Reshaping a nanobody against a ketosteroid isomerase-like protein

The starting design is a 119-residue nanobody that rests all three of its binding loops on a ketosteroid isomerase-like protein from Caulobacteraceae. CDR1 lies against a helix, CDR2 meets an arginine on a neighboring strand, and CDR3 reaches across a polar patch into a cluster of hydrophobic side chains. The structures here are models, and every effect on binding is a computed judgment of the modelled interface rather than a measurement.

Target sequence: MQHHHLAAVAVLAIAAPASAQTPAAQVSTSEARNVLDAFTAALQQREIRELARLFTPDAAILEGGRYEGPIGQYLDHHLGPELAAFDSFEIKNRKVDIQILGEVAWAREEYDYVIRAKGRQGVVERRGVSTAVLVRRAGAWRIAQLHLSSRAP

Starting nanobody: EVQLVESGGGLVQPGGSLRLSCAASGFSLSDGYTSWVRQAPGKGLEWIGRIYYNADTDYNPSLQSLVTISRDNSKNTLYLQMNSLRAEDTATYYCARGLSSFVNEDLYWGQGTTVTVSS

The predicted pose of the binder on its target:
Amino acid sequence: MQHHHLAAVAVLAIAAPASAQTPAAQVSTSEARNVLDAFTAALQQREIRELARLFTPDAAILEGGRYEGPIGQYLDHHLGPELAAFDSFEIKNRKVDIQILGEVAWAREEYDYVIRAKGRQGVVERRGVSTAVLVRRAGAWRIAQLHLSSRAP
Amino acid sequence: EVQLVESGGGLVQPGGSLRLSCAASGFSLSDGYTSWVRQAPGKGLEWIGRIYYNADTDYNPSLQSLVTISRDNSKNTLYLQMNSLRAEDTATYYCARGLSSFVNEDLYWGQGTTVTVSS
């Protein structure tokens, strides 16, 4: 009495699309995104006192093609005084593209914004872009490098 | 509250030198950046240069051999040294405070000081 054995057919695994993410990667993406969202909210509220915690201590800031230095000096001597000169700051049509590999994330943002400066009539309207590198250290995502620039609408 | 007051303008002969001053109040020159801009009679605004919070300077390439920007933080005063002056340097000279990150223009201006280069 002969037994018939079915030949096993090896199915070649098709690689998943490069954009597919595990649940753990989706959580990390949301946590990194939350850091960028907090920075955007602080800009609109023109309140930067708590912003240092969103950045690594030595985070590098670039703006409009210029190296502005480490985050502490940028907040104290540039961004802080600048935001204090605004009556309002509104960011609109914000789009965020973020990718993660391990404990590093990189993001691109595009947005429009409208500013009313103290003592001035009218508004300033611009189109902004940014790139950010974020790192995860001790369970927290922080911005390690940020470049901001803008152009006329 | 933000105020910028220029001084030191006047009549100077061709080839001469002049130092302009800009007294700032309501903000610190050690924050952000502050610029010199000029307007010749019947002409548009011409950017001369700026000084940043860290004392770095940028100049209009066409003017950089003629001018030097400096400041004295203890007096909160900005300076423009001009050398080898020519008739075409006749203009009203303004200092201006800019907001660089999100506003790419000078928003607060002084009333200006007039320099006339003439025999």

Residues are numbered sequentially along each chain, without an antibody numbering scheme. Each step makes one or more replacements in the baseline, the best design so far, and is compared with it.

The first step is L107I in CDR3, where the leucine lies against the target's R120 and hydrogen-bonds to it through the backbone. Predicted affinity is about the same, so the baseline stands. Isoleucine loses the hydrogen bond but still leans on R120, which may be enough here.

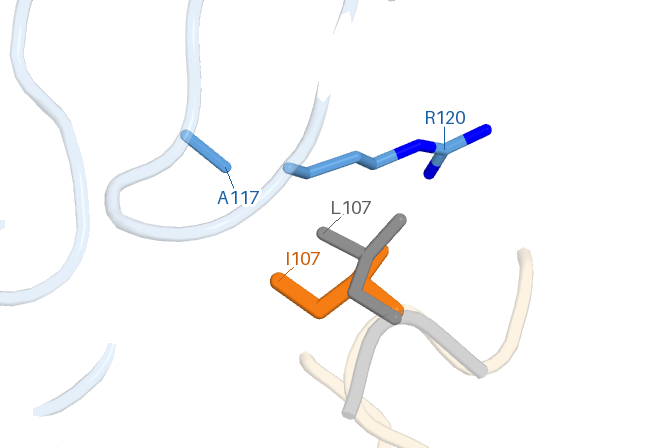
L107I beside the target's A117 and R120, with the old side chain in gray, the new one in orange and target residues in blue. Each close-up shows one of several predicted models, with close polar atoms joined by dashes; the discussion ignores those that don't recur across predictions.

D31S changes a CDR1 aspartate that hydrogen-bonds to the target's H77 and touches both H77 and P81. The prediction hardly moves, and aspartate stays. Serine touches the same residues without the hydrogen bond, suggesting that this bond contributes little.

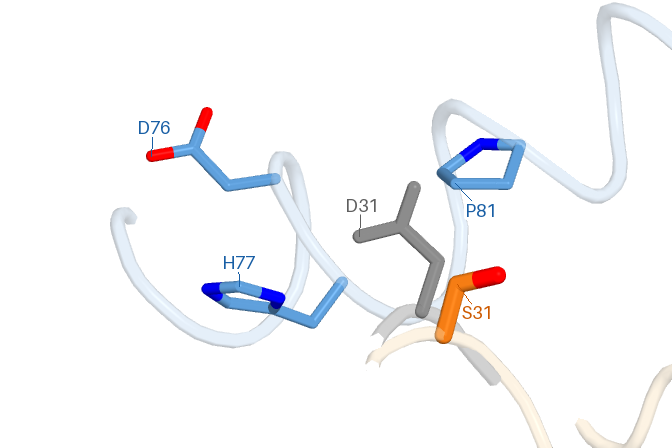
D31S with the target's D76, H77 and P81.

Next comes Y52W/E105D. The nanobody's Y52 rests against the target's R66, while its E105 only grazes the target's R120 and V124. The pair is a comparable predicted binder and is not carried forward. Tryptophan takes over the R66 contact, as another aromatic ring plausibly can, and the shorter aspartate has no steady partner on the target.

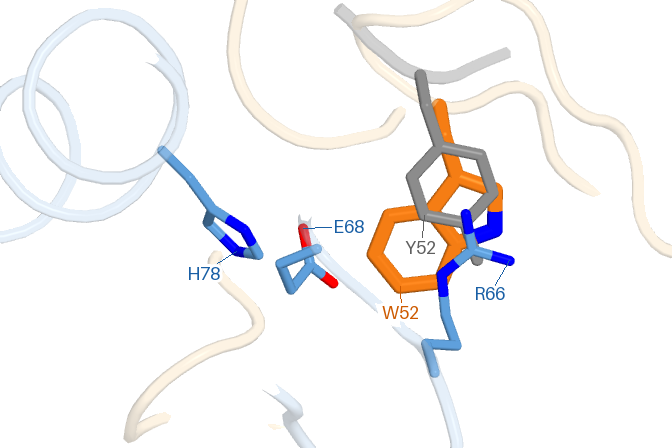
Y52W with the target's R66, E68 and H78.

L99I alters a CDR3 leucine that sits against E82 and A85 on a target helix. Predicted affinity is essentially unchanged, and leucine remains. Isoleucine, which branches closer to the backbone, keeps only the E82 contact, so the exact fit seems to be forgiving.

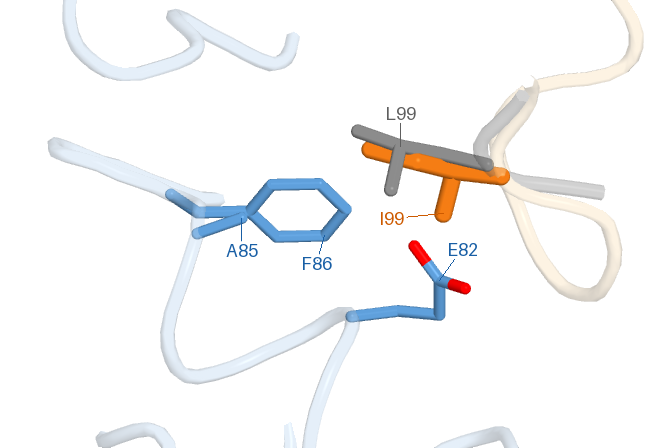
L99I with the target's E82, A85 and F86.

L107E puts a negative charge in place of the leucine resting on the target's R120. This is a poorer predicted binder and is dropped. No reliable pose emerges, so there are no new contacts to interpret. An acid near an arginine looks attractive, but the nonpolar surface shared by leucine and isoleucine may matter more.

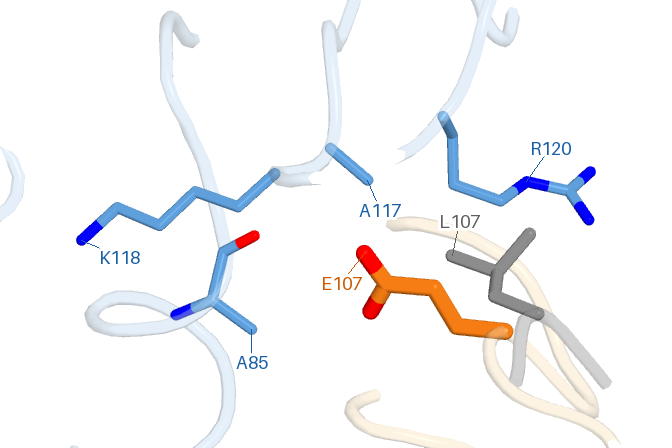
L107E laid onto the earlier design's pose, with the target's A85, A117, K118 and R120.

S101G removes a CDR3 side chain that hydrogen-bonds to the target's E63, Y74, H78 and E82, at a position whose backbone also bonds to E82. Predicted affinity is higher, and this becomes the baseline. Glycine merely brushes the target's E63, H78, E82, Y113 and S150, so contacts do not explain the gain. Perhaps the spot is cramped, or glycine permits a backbone shape that seats the loop more comfortably.

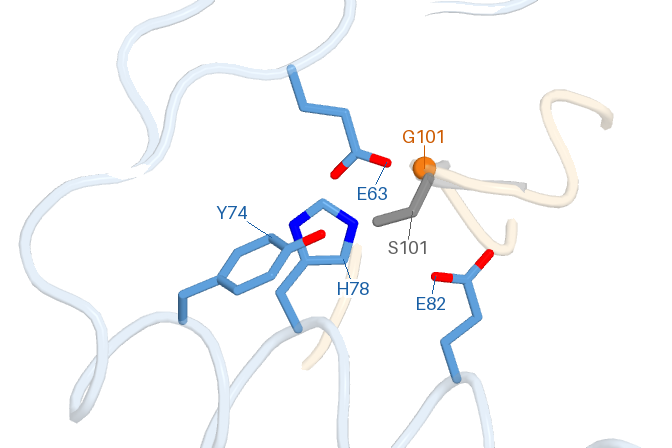
S101G with the target's E63, Y74, H78 and E82.

At the base of CDR3, R97E reverses the charge of a residue that only skims the target's P81 and A85. The replacement is predicted to destabilize the complex severely, and arginine is retained. The variant's placement is uncertain. Since the arginine makes so little direct contact, it may support the loop's shape or complement the acidic target surface nearby.

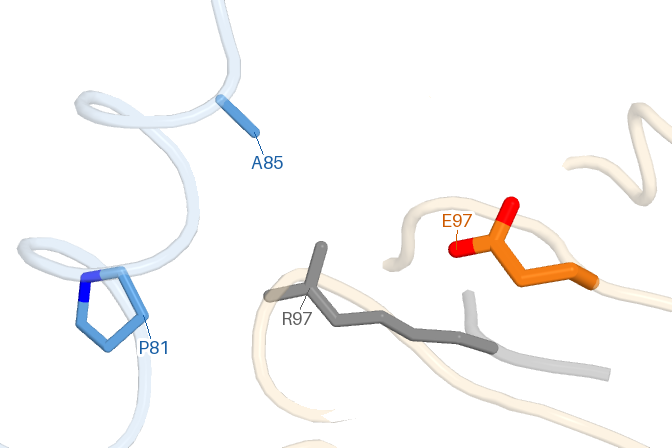
R97E with the target's P81 and A85.

D31N swaps the aspartate that touches the target's H77 and P81 for its neutral amide. Predicted affinity holds level, leaving the baseline as it is. Asparagine keeps the hydrogen bond to H77 and the contact with P81, and the nanobody's Y53 gains a hydrogen bond to the target's Q73. Together with the serine result, this suggests that position 31 needs no charge.

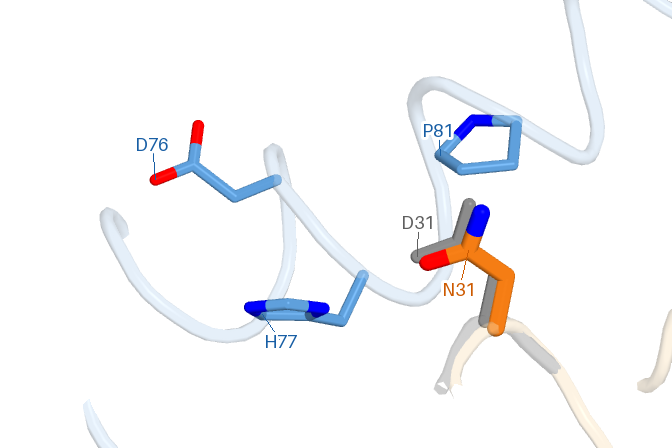
D31N with the target's D76, H77 and P81.

G32Y/E105Y introduces two tyrosines. In CDR1, G32 makes a backbone-to-backbone hydrogen bond with the target's H77, while E105 in CDR3 has only a glancing contact with the target's R120 and V124. The result is a far poorer predicted binder, and neither replacement is kept. It has no dependable pose, and this step alone cannot say which ring is responsible.

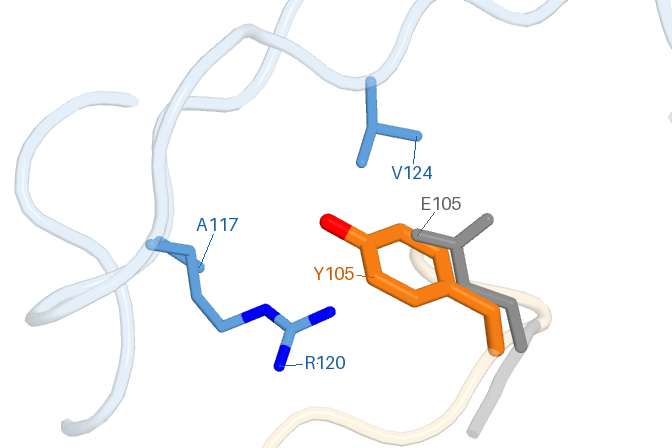
E105Y with the target's A117, R120 and V124.

D58W/V103W changes two loops at once. The nanobody's D58 forms a salt bridge with the target's R66. Its V103 nestles against the target's F86, I115 and V124, with a backbone hydrogen bond to E82. Predicted affinity is much lower, and the pair is discarded. The modelled complex is too uncertain to read. Losing the salt bridge could hurt, as could forcing a large ring into a valine's space, but the two effects cannot be separated.

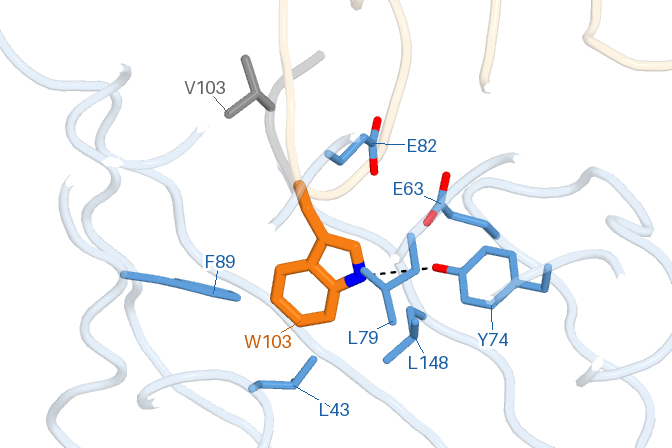
V103W with the target's L43, E63, Y74, L79, E82, F89 and L148.

The next step is G32Y alone, replacing the glycine whose backbone pairs with the target's H77. It is predicted to destabilize the complex greatly, so glycine stays. Again no trustworthy pose appears, but such a close backbone approach probably leaves no room for a ring. This replacement could account for the G32Y/E105Y result, though the effect of E105Y itself remains unknown.

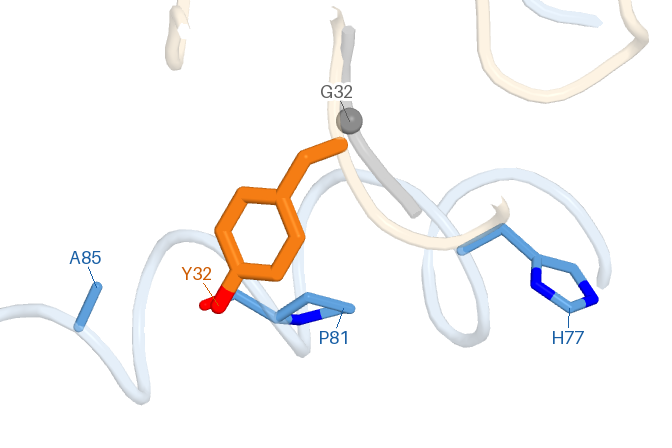
G32Y laid onto the earlier design's pose, with the target's H77, P81 and A85.

S100G trims a CDR3 serine that hydrogen-bonds to the target's H78 through both side chain and backbone. The variant is a better predicted binder, and S100G joins S101G in the baseline. The new glycine only lightly touches the target's H78 and E82. Elsewhere, the nanobody's N104 settles against the target's R126, and its L99 leaves the target's E82. Adjacent glycines may let the loop shift into a better overall fit.

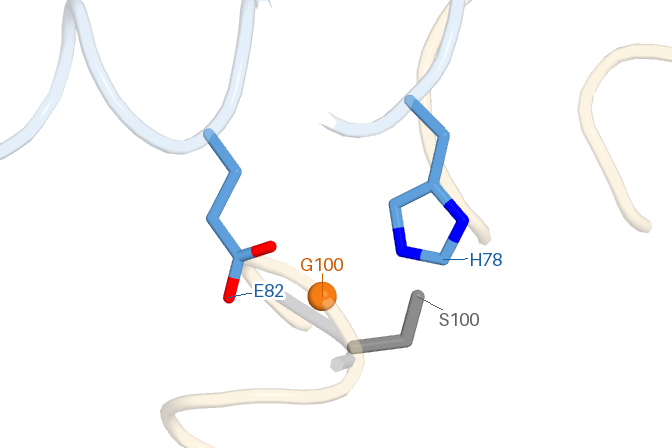
S100G with the target's H78 and E82.

L107R gives a positive charge to the position where leucine rests on the target's R120 and bonds to it through the backbone. Predicted affinity is lower, and the replacement is set aside. The new arginine still touches R120, bringing like charges together, and repulsion is a likely cost. The nanobody's L99, N104 and Y108 also lose their respective contacts with the target's F86, R126 and R120. With glutamate disfavored too, the position appears to prefer an uncharged side chain.

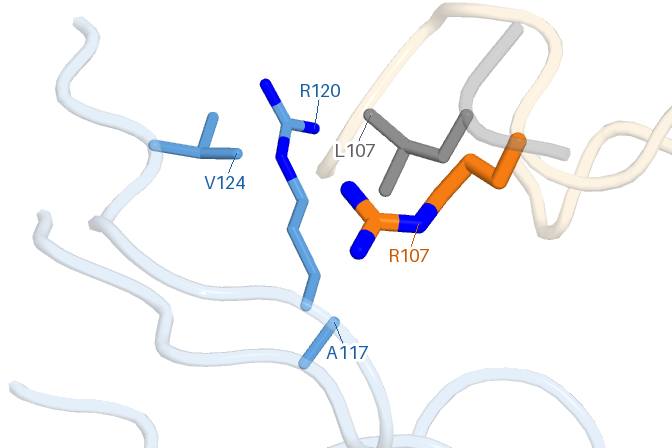
L107R with the target's A117, R120 and V124.

N54D/L107I changes a CDR2 asparagine that just reaches the target's R66 and Q73, along with the leucine on the target's R120. Together they are predicted to stabilize the complex, and both enter the baseline. D54 forms a salt bridge with R66, while I107 loses the backbone hydrogen bond and lies against the target's G119 and R120. The nanobody's Y108 shifts from R120 to G119, and its L99 and V103 lose contact with the target's F86 and V124, respectively. The salt bridge is a plausible reason for the gain, since L107I was neutral in an earlier baseline, but N54D is not tested alone.

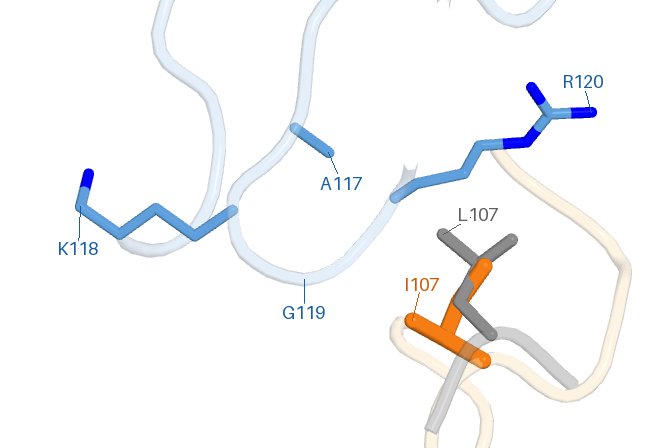
L107I with the target's A117, K118, G119 and R120.

G101N places a polar side chain on a glycine whose backbone now hydrogen-bonds to the target's H78 and E82. This makes a poorer predicted binder, and glycine is kept. Asparagine hydrogen-bonds to the target's E63 and presses against E63 and H78, keeping the backbone bond to E82 but not the one to H78. Next door, the nanobody's F102 trades the target's L148 for F86. As with serine, side-chain hydrogen bonds here seem not to repay the space or flexibility they cost.

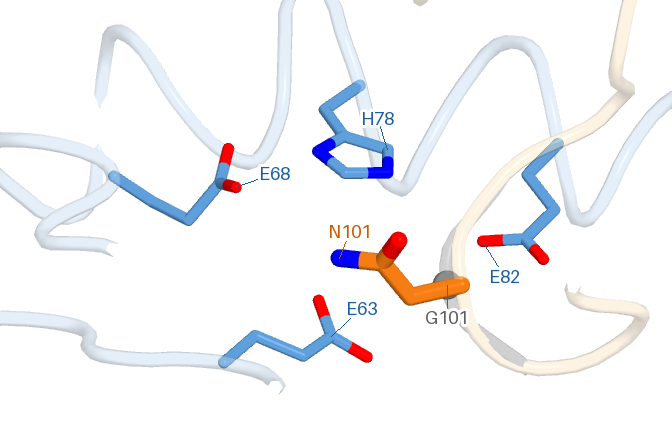
G101N with the target's E63, E68, H78 and E82.

The best design overall carries N54D/S100G/S101G/L107I. It is a far better predicted binder than the start, and its interface is modelled with confidence.

Final nanobody: EVQLVESGGGLVQPGGSLRLSCAASGFSLSDGYTSWVRQAPGKGLEWIGRIYYDADTDYNPSLQSLVTISRDNSKNTLYLQMNSLRAEDTATYYCARGLGGFVNEDIYWGQGTTVTVSS

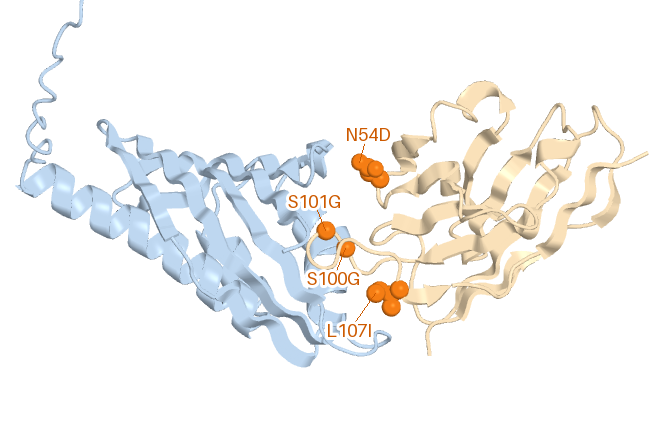
The final complex, with the target in pale blue, the nanobody in pale orange and the side chains that differ from the start as orange spheres.

Against this target, the predictions favor a CDR3 with glycines at 100 and 101 leading into a hydrophobic anchor. The nanobody's F102, never varied here, sits among the target's L43, L79, F89, Y113 and L148, and its V103 covers the target's F86 and I115. Backbone hydrogen bonds tie this stretch to the target's H78, E82 and Y113. Farther along the nanobody, leucine or isoleucine at 107 suits the target's R120, which also pairs with the nanobody's E105 in the final model.

In CDR2, the favored design meets the target's R66 with aspartates at 54 and 56 and an aromatic ring at 52. In CDR1, glycine at 32 lets the backbone approach the target's H77, while position 31 accepts several small polar residues. The predictions argue against a bulky ring at nanobody position 32, charge reversal at 97, either charge at 107 and the tryptophan pair at 58 and 103. They also disfavor the polar side chains tried at 100 and 101, even though these form hydrogen bonds with the target.